A phenylalanine on a helix, with tyrosines and histidines nearby, is the landmark of the site on this target, a YdhG-like domain-containing protein.

Target: MDNRAIIFQDLKSILSKYADQLAESGNNETTYHLHGTIPARVGKTDYAGIYFASAVIRTKFVALHFFPIYTHVAEFDAIDAIDANLRKCLKGKSCFHIKKDNKDLYKEIKNLLDLGLKVYRQEGWI

Starting nanobody: QVQLQESGGGLVQAGGSLRLSCAAAGRIDDDYAFGWFRQAPGKEREFVGTMMIAIDLTYYADSVKGRFIISRDNAKNTVYLQMNSLKPEDTAVYYCAAGPFYSLLTQEAPYWGQGTQVTVSS

All structures and outcomes here are computed, so experiments might show otherwise. Residues are numbered sequentially along each chain, not by an antibody scheme. Each step alters the incumbent, the best binder so far, beginning with a design that cannot be placed reliably on the target.

## Step 1: Three loops

Will the target be bound less tightly after Asp31Thr in CDR1, Tyr59Val in CDR2 and Leu105Lys in CDR3?

Result: Yes, less tightly, by prediction. The binder loses an acid and an aromatic ring and gains a positive charge. Neither design has a dependable pose to show which matters.

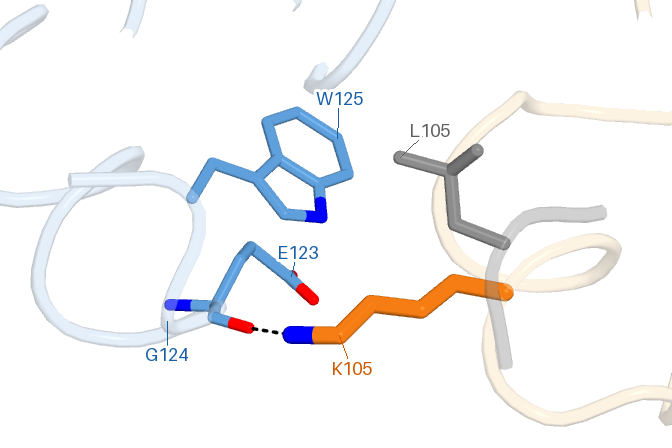
Leu105Lys near target Glu123, Gly124 and Trp125 (blue), with the old side chain gray, the new one orange and the old binder laid onto the new pose. In every panel, a dashed line is a polar contact in that particular model; the text goes by what most predictions agree on, which may be fewer bonds.

## Step 2: Arginine at 102

If Tyr102Arg were made in CDR3, would you call the binder stronger or weaker?

Result: Weaker, as modelled. A flexible cation replaces an aromatic ring, and the binder's placement stays too uncertain to explain the loss.

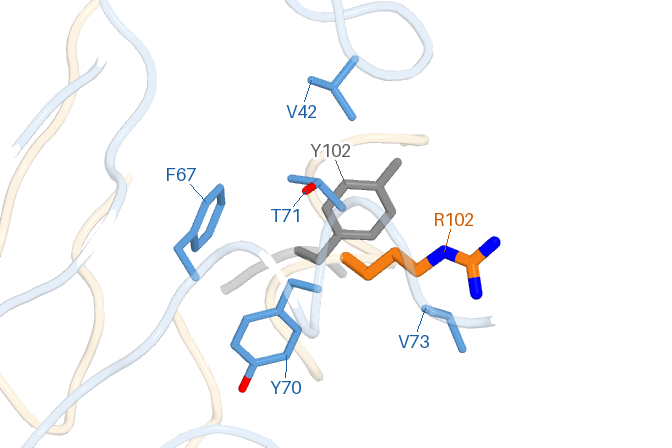
Tyr102Arg with target Val42, Phe67, Tyr70 and Thr71.

## Step 3: Positions 57 and 102

Is Leu57Ile in CDR2, together with Tyr102Leu, bad news for binding?

Result: Yes, the prediction is bad news. One change moves a branch closer to the backbone, and the other removes a ring and its hydroxyl. No trustworthy contacts emerge to explain the outcome.

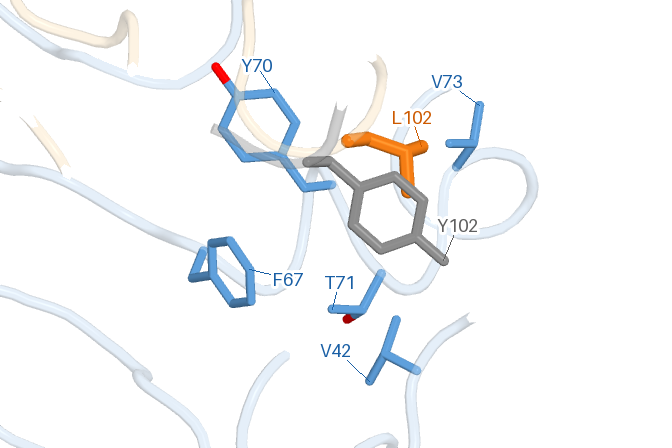
Tyr102Leu beside target Val42, Phe67, Tyr70 and Thr71.

## Step 4: Positions 59 and 105

Is it true, as my colleague thinks, that the variant with Tyr59Val and Leu105Pro binds more poorly than the incumbent?

Result: Yes, the prediction agrees. Valine offers less surface than tyrosine, and proline restricts the CDR3 backbone. Either could contribute, but the pose remains unresolved.

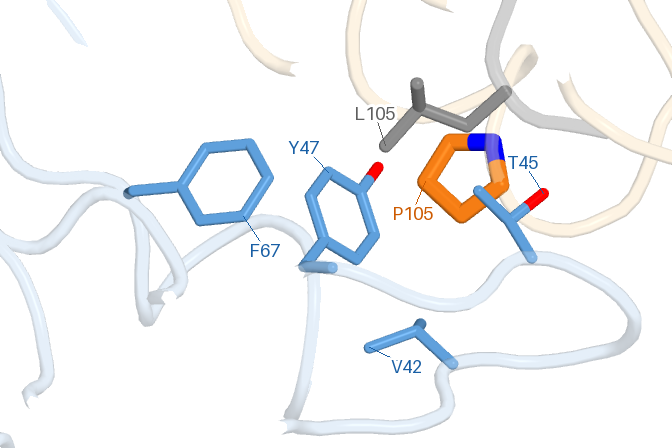
Leu105Pro with target Val42, Thr45, Tyr47 and Phe67.

## Step 5: Redistributing charge

Would Asp56Gly in CDR2, with Tyr102Arg and Pro110Asp in CDR3, strengthen the binder's grip?

Result: No, the computed grip weakens. Charge and backbone freedom change in both loops, and without a credible pose the cause stays open.

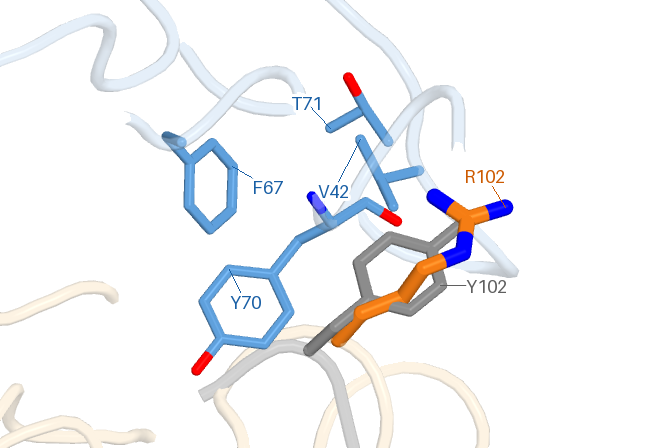
Tyr102Arg near target Val42, Phe67, Tyr70 and Thr71.

## Step 6: An amide at 31

Will the target be held less tightly after Asp31Asn?

Result: Yes, a looser hold is predicted. Asparagine keeps the size of this CDR1 residue but drops its charge. The acid may therefore be useful, though no reliable contacts confirm it. The starting design remains the incumbent.

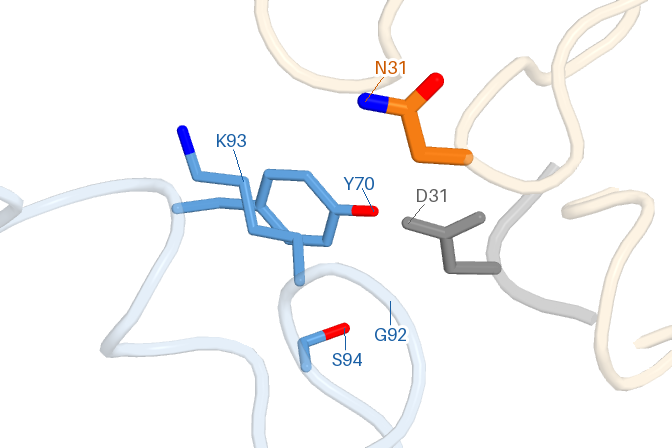
Asp31Asn with target Tyr70, Gly92, Lys93 and Ser94.

## Step 7: Leucine at 101

With Phe101Leu in CDR3, would you expect a stronger or weaker binder?

Result: Stronger, by prediction. The previously unplaced binder now takes a defined pose, with its Leu101 against target Tyr51 and Phe67. A smaller, more pliable hydrophobic side chain may fit these rings better than another ring does. The change is carried forward.

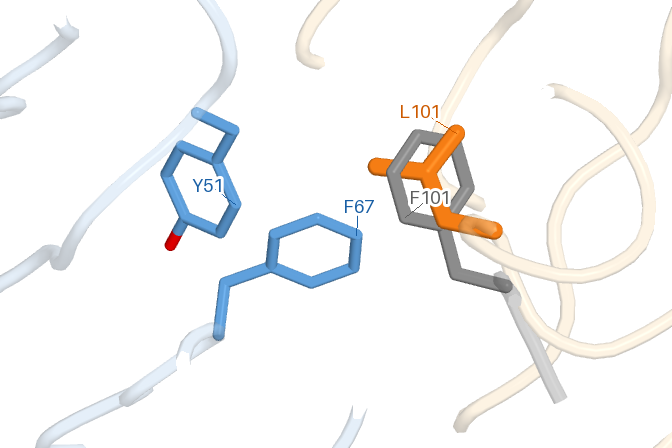
Phe101Leu beside target Tyr51 and Phe67.

## Step 8: Valine at 101

May I ask whether Leu101Val is bad news for binding?

Result: It is, as modelled. Binder Leu101 reaches target Tyr51 and Phe67, whereas valine leaves the pose in doubt. Since leucine beats both phenylalanine and valine, this position seems to need reach without too much bulk.

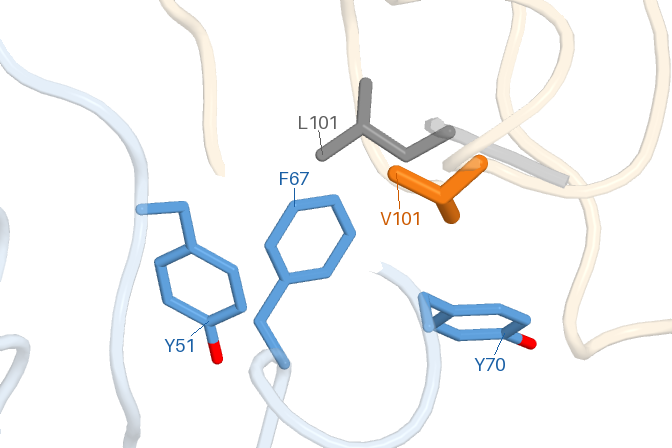
Leu101Val with target Tyr51, Phe67 and Tyr70.

## Step 9: Leucine at 102

My colleague thinks the Tyr102Leu variant binds more poorly than the incumbent; do you agree?

Result: Yes, predicted binding falls. Binder Tyr102 rests against target Val42, Phe67 and Thr71, and with leucine the binder no longer settles clearly. Leucine probably cannot cover that patch as the broad ring does.

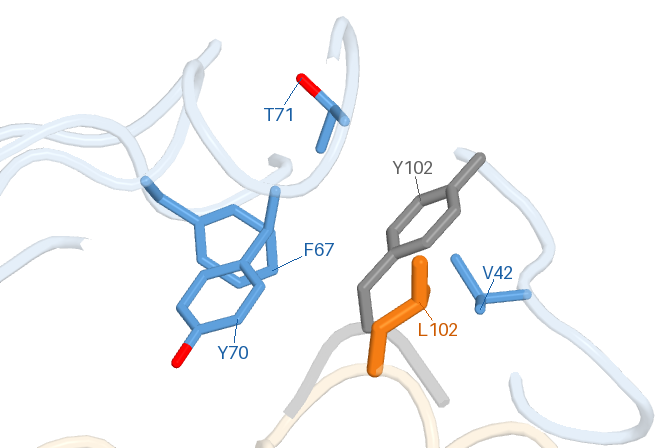
Tyr102Leu near target Val42, Phe67, Tyr70 and Thr71.

## Step 10: Positions 52, 55 and 107

Would Met52Leu and Ile55Val in CDR2, with Gln107Arg in CDR3, strengthen the grip?

Result: Yes, computed binding strengthens. Binder Leu52 keeps methionine's contact with target Tyr51 and adds His65. The smaller Val55 retains target His33 and Val56, gives up Tyr51 and His65, and picks up Ser54. Where glutamine only grazes target Thr45, the longer Arg107 hydrogen-bonds to it and lies against target Lys44.

Elsewhere, target Arg58 gains a salt bridge with binder Asp56 and a hydrogen bond to the binder's Ile53 backbone, while losses include the salt bridge from binder Glu44 to target Lys44. All three changes are kept, and none can be credited alone.

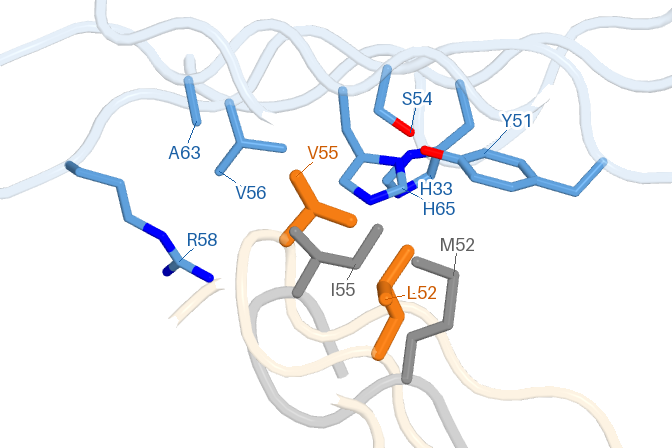
Ile55Val and Met52Leu with target His33, Tyr51, Ser54, Val56 and His65.

## Step 11: Positions 99 and 102

Will the target be bound less tightly after Gly99Ile and Tyr102Arg in CDR3?

Result: No, far more tightly, by prediction. The pose shifts, and binder residue 102 leaves target Val42, Phe67, Tyr70 and Thr71 to lie against Lys93, despite their like charges. Binder Phe37, Phe47 and Thr50 gain contacts with target Lys44, Asp46 and Thr45, respectively, while the Ile53 bond to target Arg58 is among those lost.

Neither glycine nor isoleucine at 99 touches the target steadily, so isoleucine may act by shaping the loop. Tyr102Arg alone loses in step 2, suggesting that its value depends on context. The contacts do not fully explain the gain, and both changes are kept.

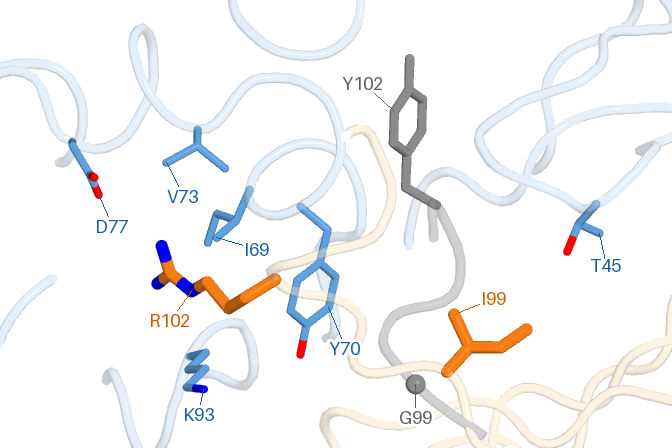
Tyr102Arg and Gly99Ile near target Thr45, Tyr70 and Lys93, with the old binder laid onto the new pose.

## Step 12: Positions 31, 50 and 57

If Asp31Ala were made in CDR1, with Thr50His and Leu57Phe in CDR2, would the binder be stronger or weaker?

Result: Much weaker, as modelled. In the incumbent, Asp31 hydrogen-bonds to target Tyr70, Thr50 meets target Thr45, and Leu57 nestles against target His33, His35 and Tyr51. The variant has no dependable pose. Alanine cannot make that side-chain bond, and the two new rings may crowd the interface.

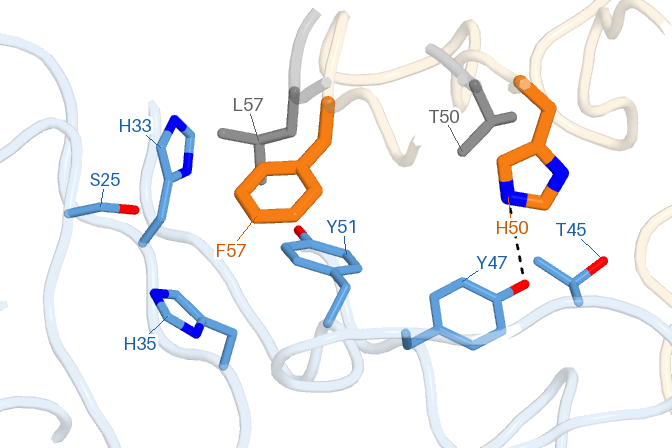
Leu57Phe and Thr50His with target His33, His35, Thr45 and Tyr51.

## Step 13: Positions 52, 59 and 104

Are Leu52Phe and Tyr59His in CDR2, with Leu104Val in CDR3, bad news for binding?

Result: Yes, very bad news in the prediction. Binder residue 52 still meets target Tyr51 and Phe67, and 104 still meets target Val42 and Phe67. However, binder Tyr59 hydrogen-bonds to target His35 and presses against it, Tyr47 and Tyr51, whereas the shorter histidine only brushes His35. That loss is a plausible cause, though it is not isolated, and binder Phe37 and Phe47 also lose contacts.

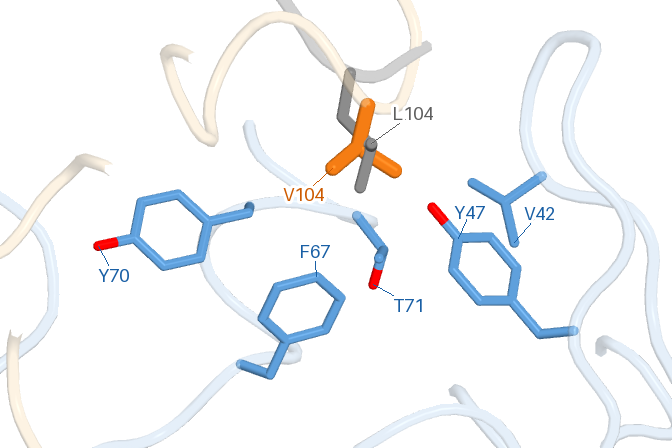
Leu104Val with target Val42, Tyr47 and Phe67.

## Step 14: Positions 50 and 57

Is my colleague correct that the variant with Thr50Ala and Leu57Asn binds more poorly than the incumbent?

Result: Yes, predicted binding is far poorer. The pose becomes uncertain. Alanine shortens the side chain that meets target Thr45, and asparagine puts a polar amide where leucine lies against target His33, His35 and Tyr51. Lost packing at either CDR2 position could be responsible.

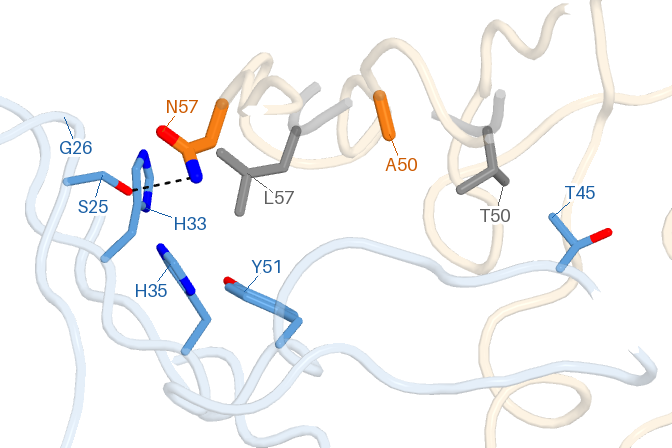
Leu57Asn and Thr50Ala with target His33, His35, Thr45 and Tyr51.

## Step 15: Aspartate at 110

Would Pro110Asp in CDR3 strengthen the binder's hold?

Result: Yes, the modelled hold is stronger. Proline touches target Lys44, while aspartate makes no lasting target contact. The pose shifts: binder Asp31 hydrogen-bonds to the backbone of target Lys93, the binder's Ile53 backbone regains target Arg58, and binder Ala54 meets target His65, while binder Phe37 and Phe47 lose contacts. The benefit looks indirect, perhaps from a freer loop, and is not apparent in the combination of step 5. The change is kept.

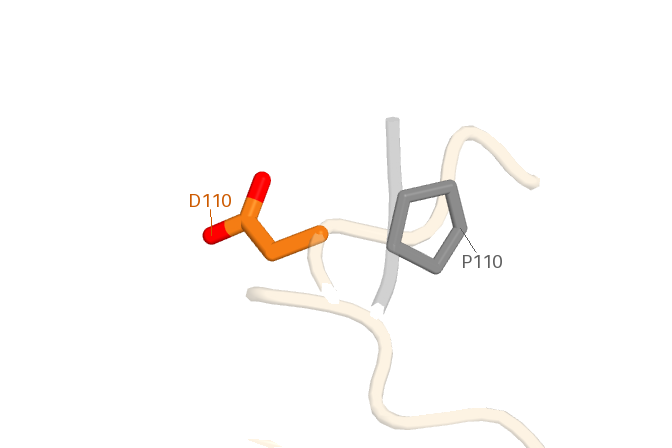
Pro110Asp with the old binder laid onto the new pose and no target residue close enough to draw.

## What this target wants

The best design carries Met52Leu, Ile55Val, Gly99Ile, Phe101Leu, Tyr102Arg, Gln107Arg and Pro110Asp. It is predicted to bind far better than the start, through a confidently modelled interface.

Final nanobody: QVQLQESGGGLVQAGGSLRLSCAAAGRIDDDYAFGWFRQAPGKEREFVGTMLIAVDLTYYADSVKGRFIISRDNAKNTVYLQMNSLKPEDTAVYYCAAIPLRSLLTREADYWGQGTQVTVSS

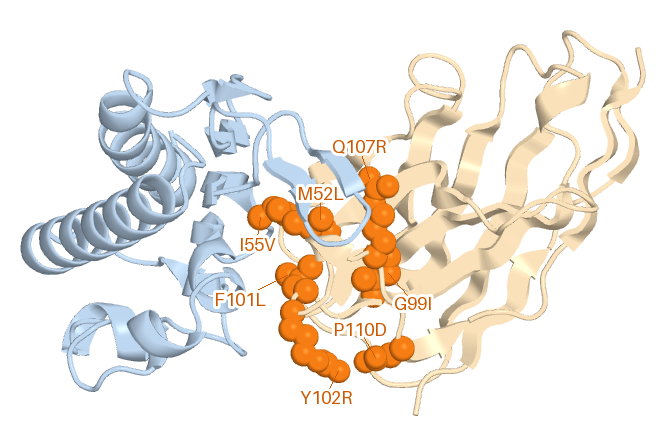
The final complex, with the target pale blue, the binder pale orange and side chains that differ from the start as orange spheres.

In CDR3, the predictions favor leucines against the target's aromatic patch: Leu101 on target Tyr70, Leu104 on Phe67, and Leu105 among Val42, Tyr47, Ile50 and Phe67. Binder Arg102 and Arg107 lie against target Tyr70 and Thr45, respectively, with binder Ile99 and Asp110 perhaps setting the loop's shape.

In CDR2, they favor aliphatic side chains at 52, 55 and 57, which together cover target His33, Tyr51, Val56 and His65, and a tyrosine at 59 bonded to target His35. Target Arg58 is held by binder Asp56 and the backbone of binder residues 53 and 54. In CDR1, they favor aspartate at 31, bonded to target Tyr70 and the Lys93 backbone.

Single changes argue against asparagine at binder position 31, phenylalanine or valine at 101, leucine at 102, and arginine at 102 in the otherwise unchanged starting design. Combined changes suggest, less certainly, avoiding new rings at 50, 52 or 57, a polar residue at 57, and shorter side chains at 50, 59 or 104.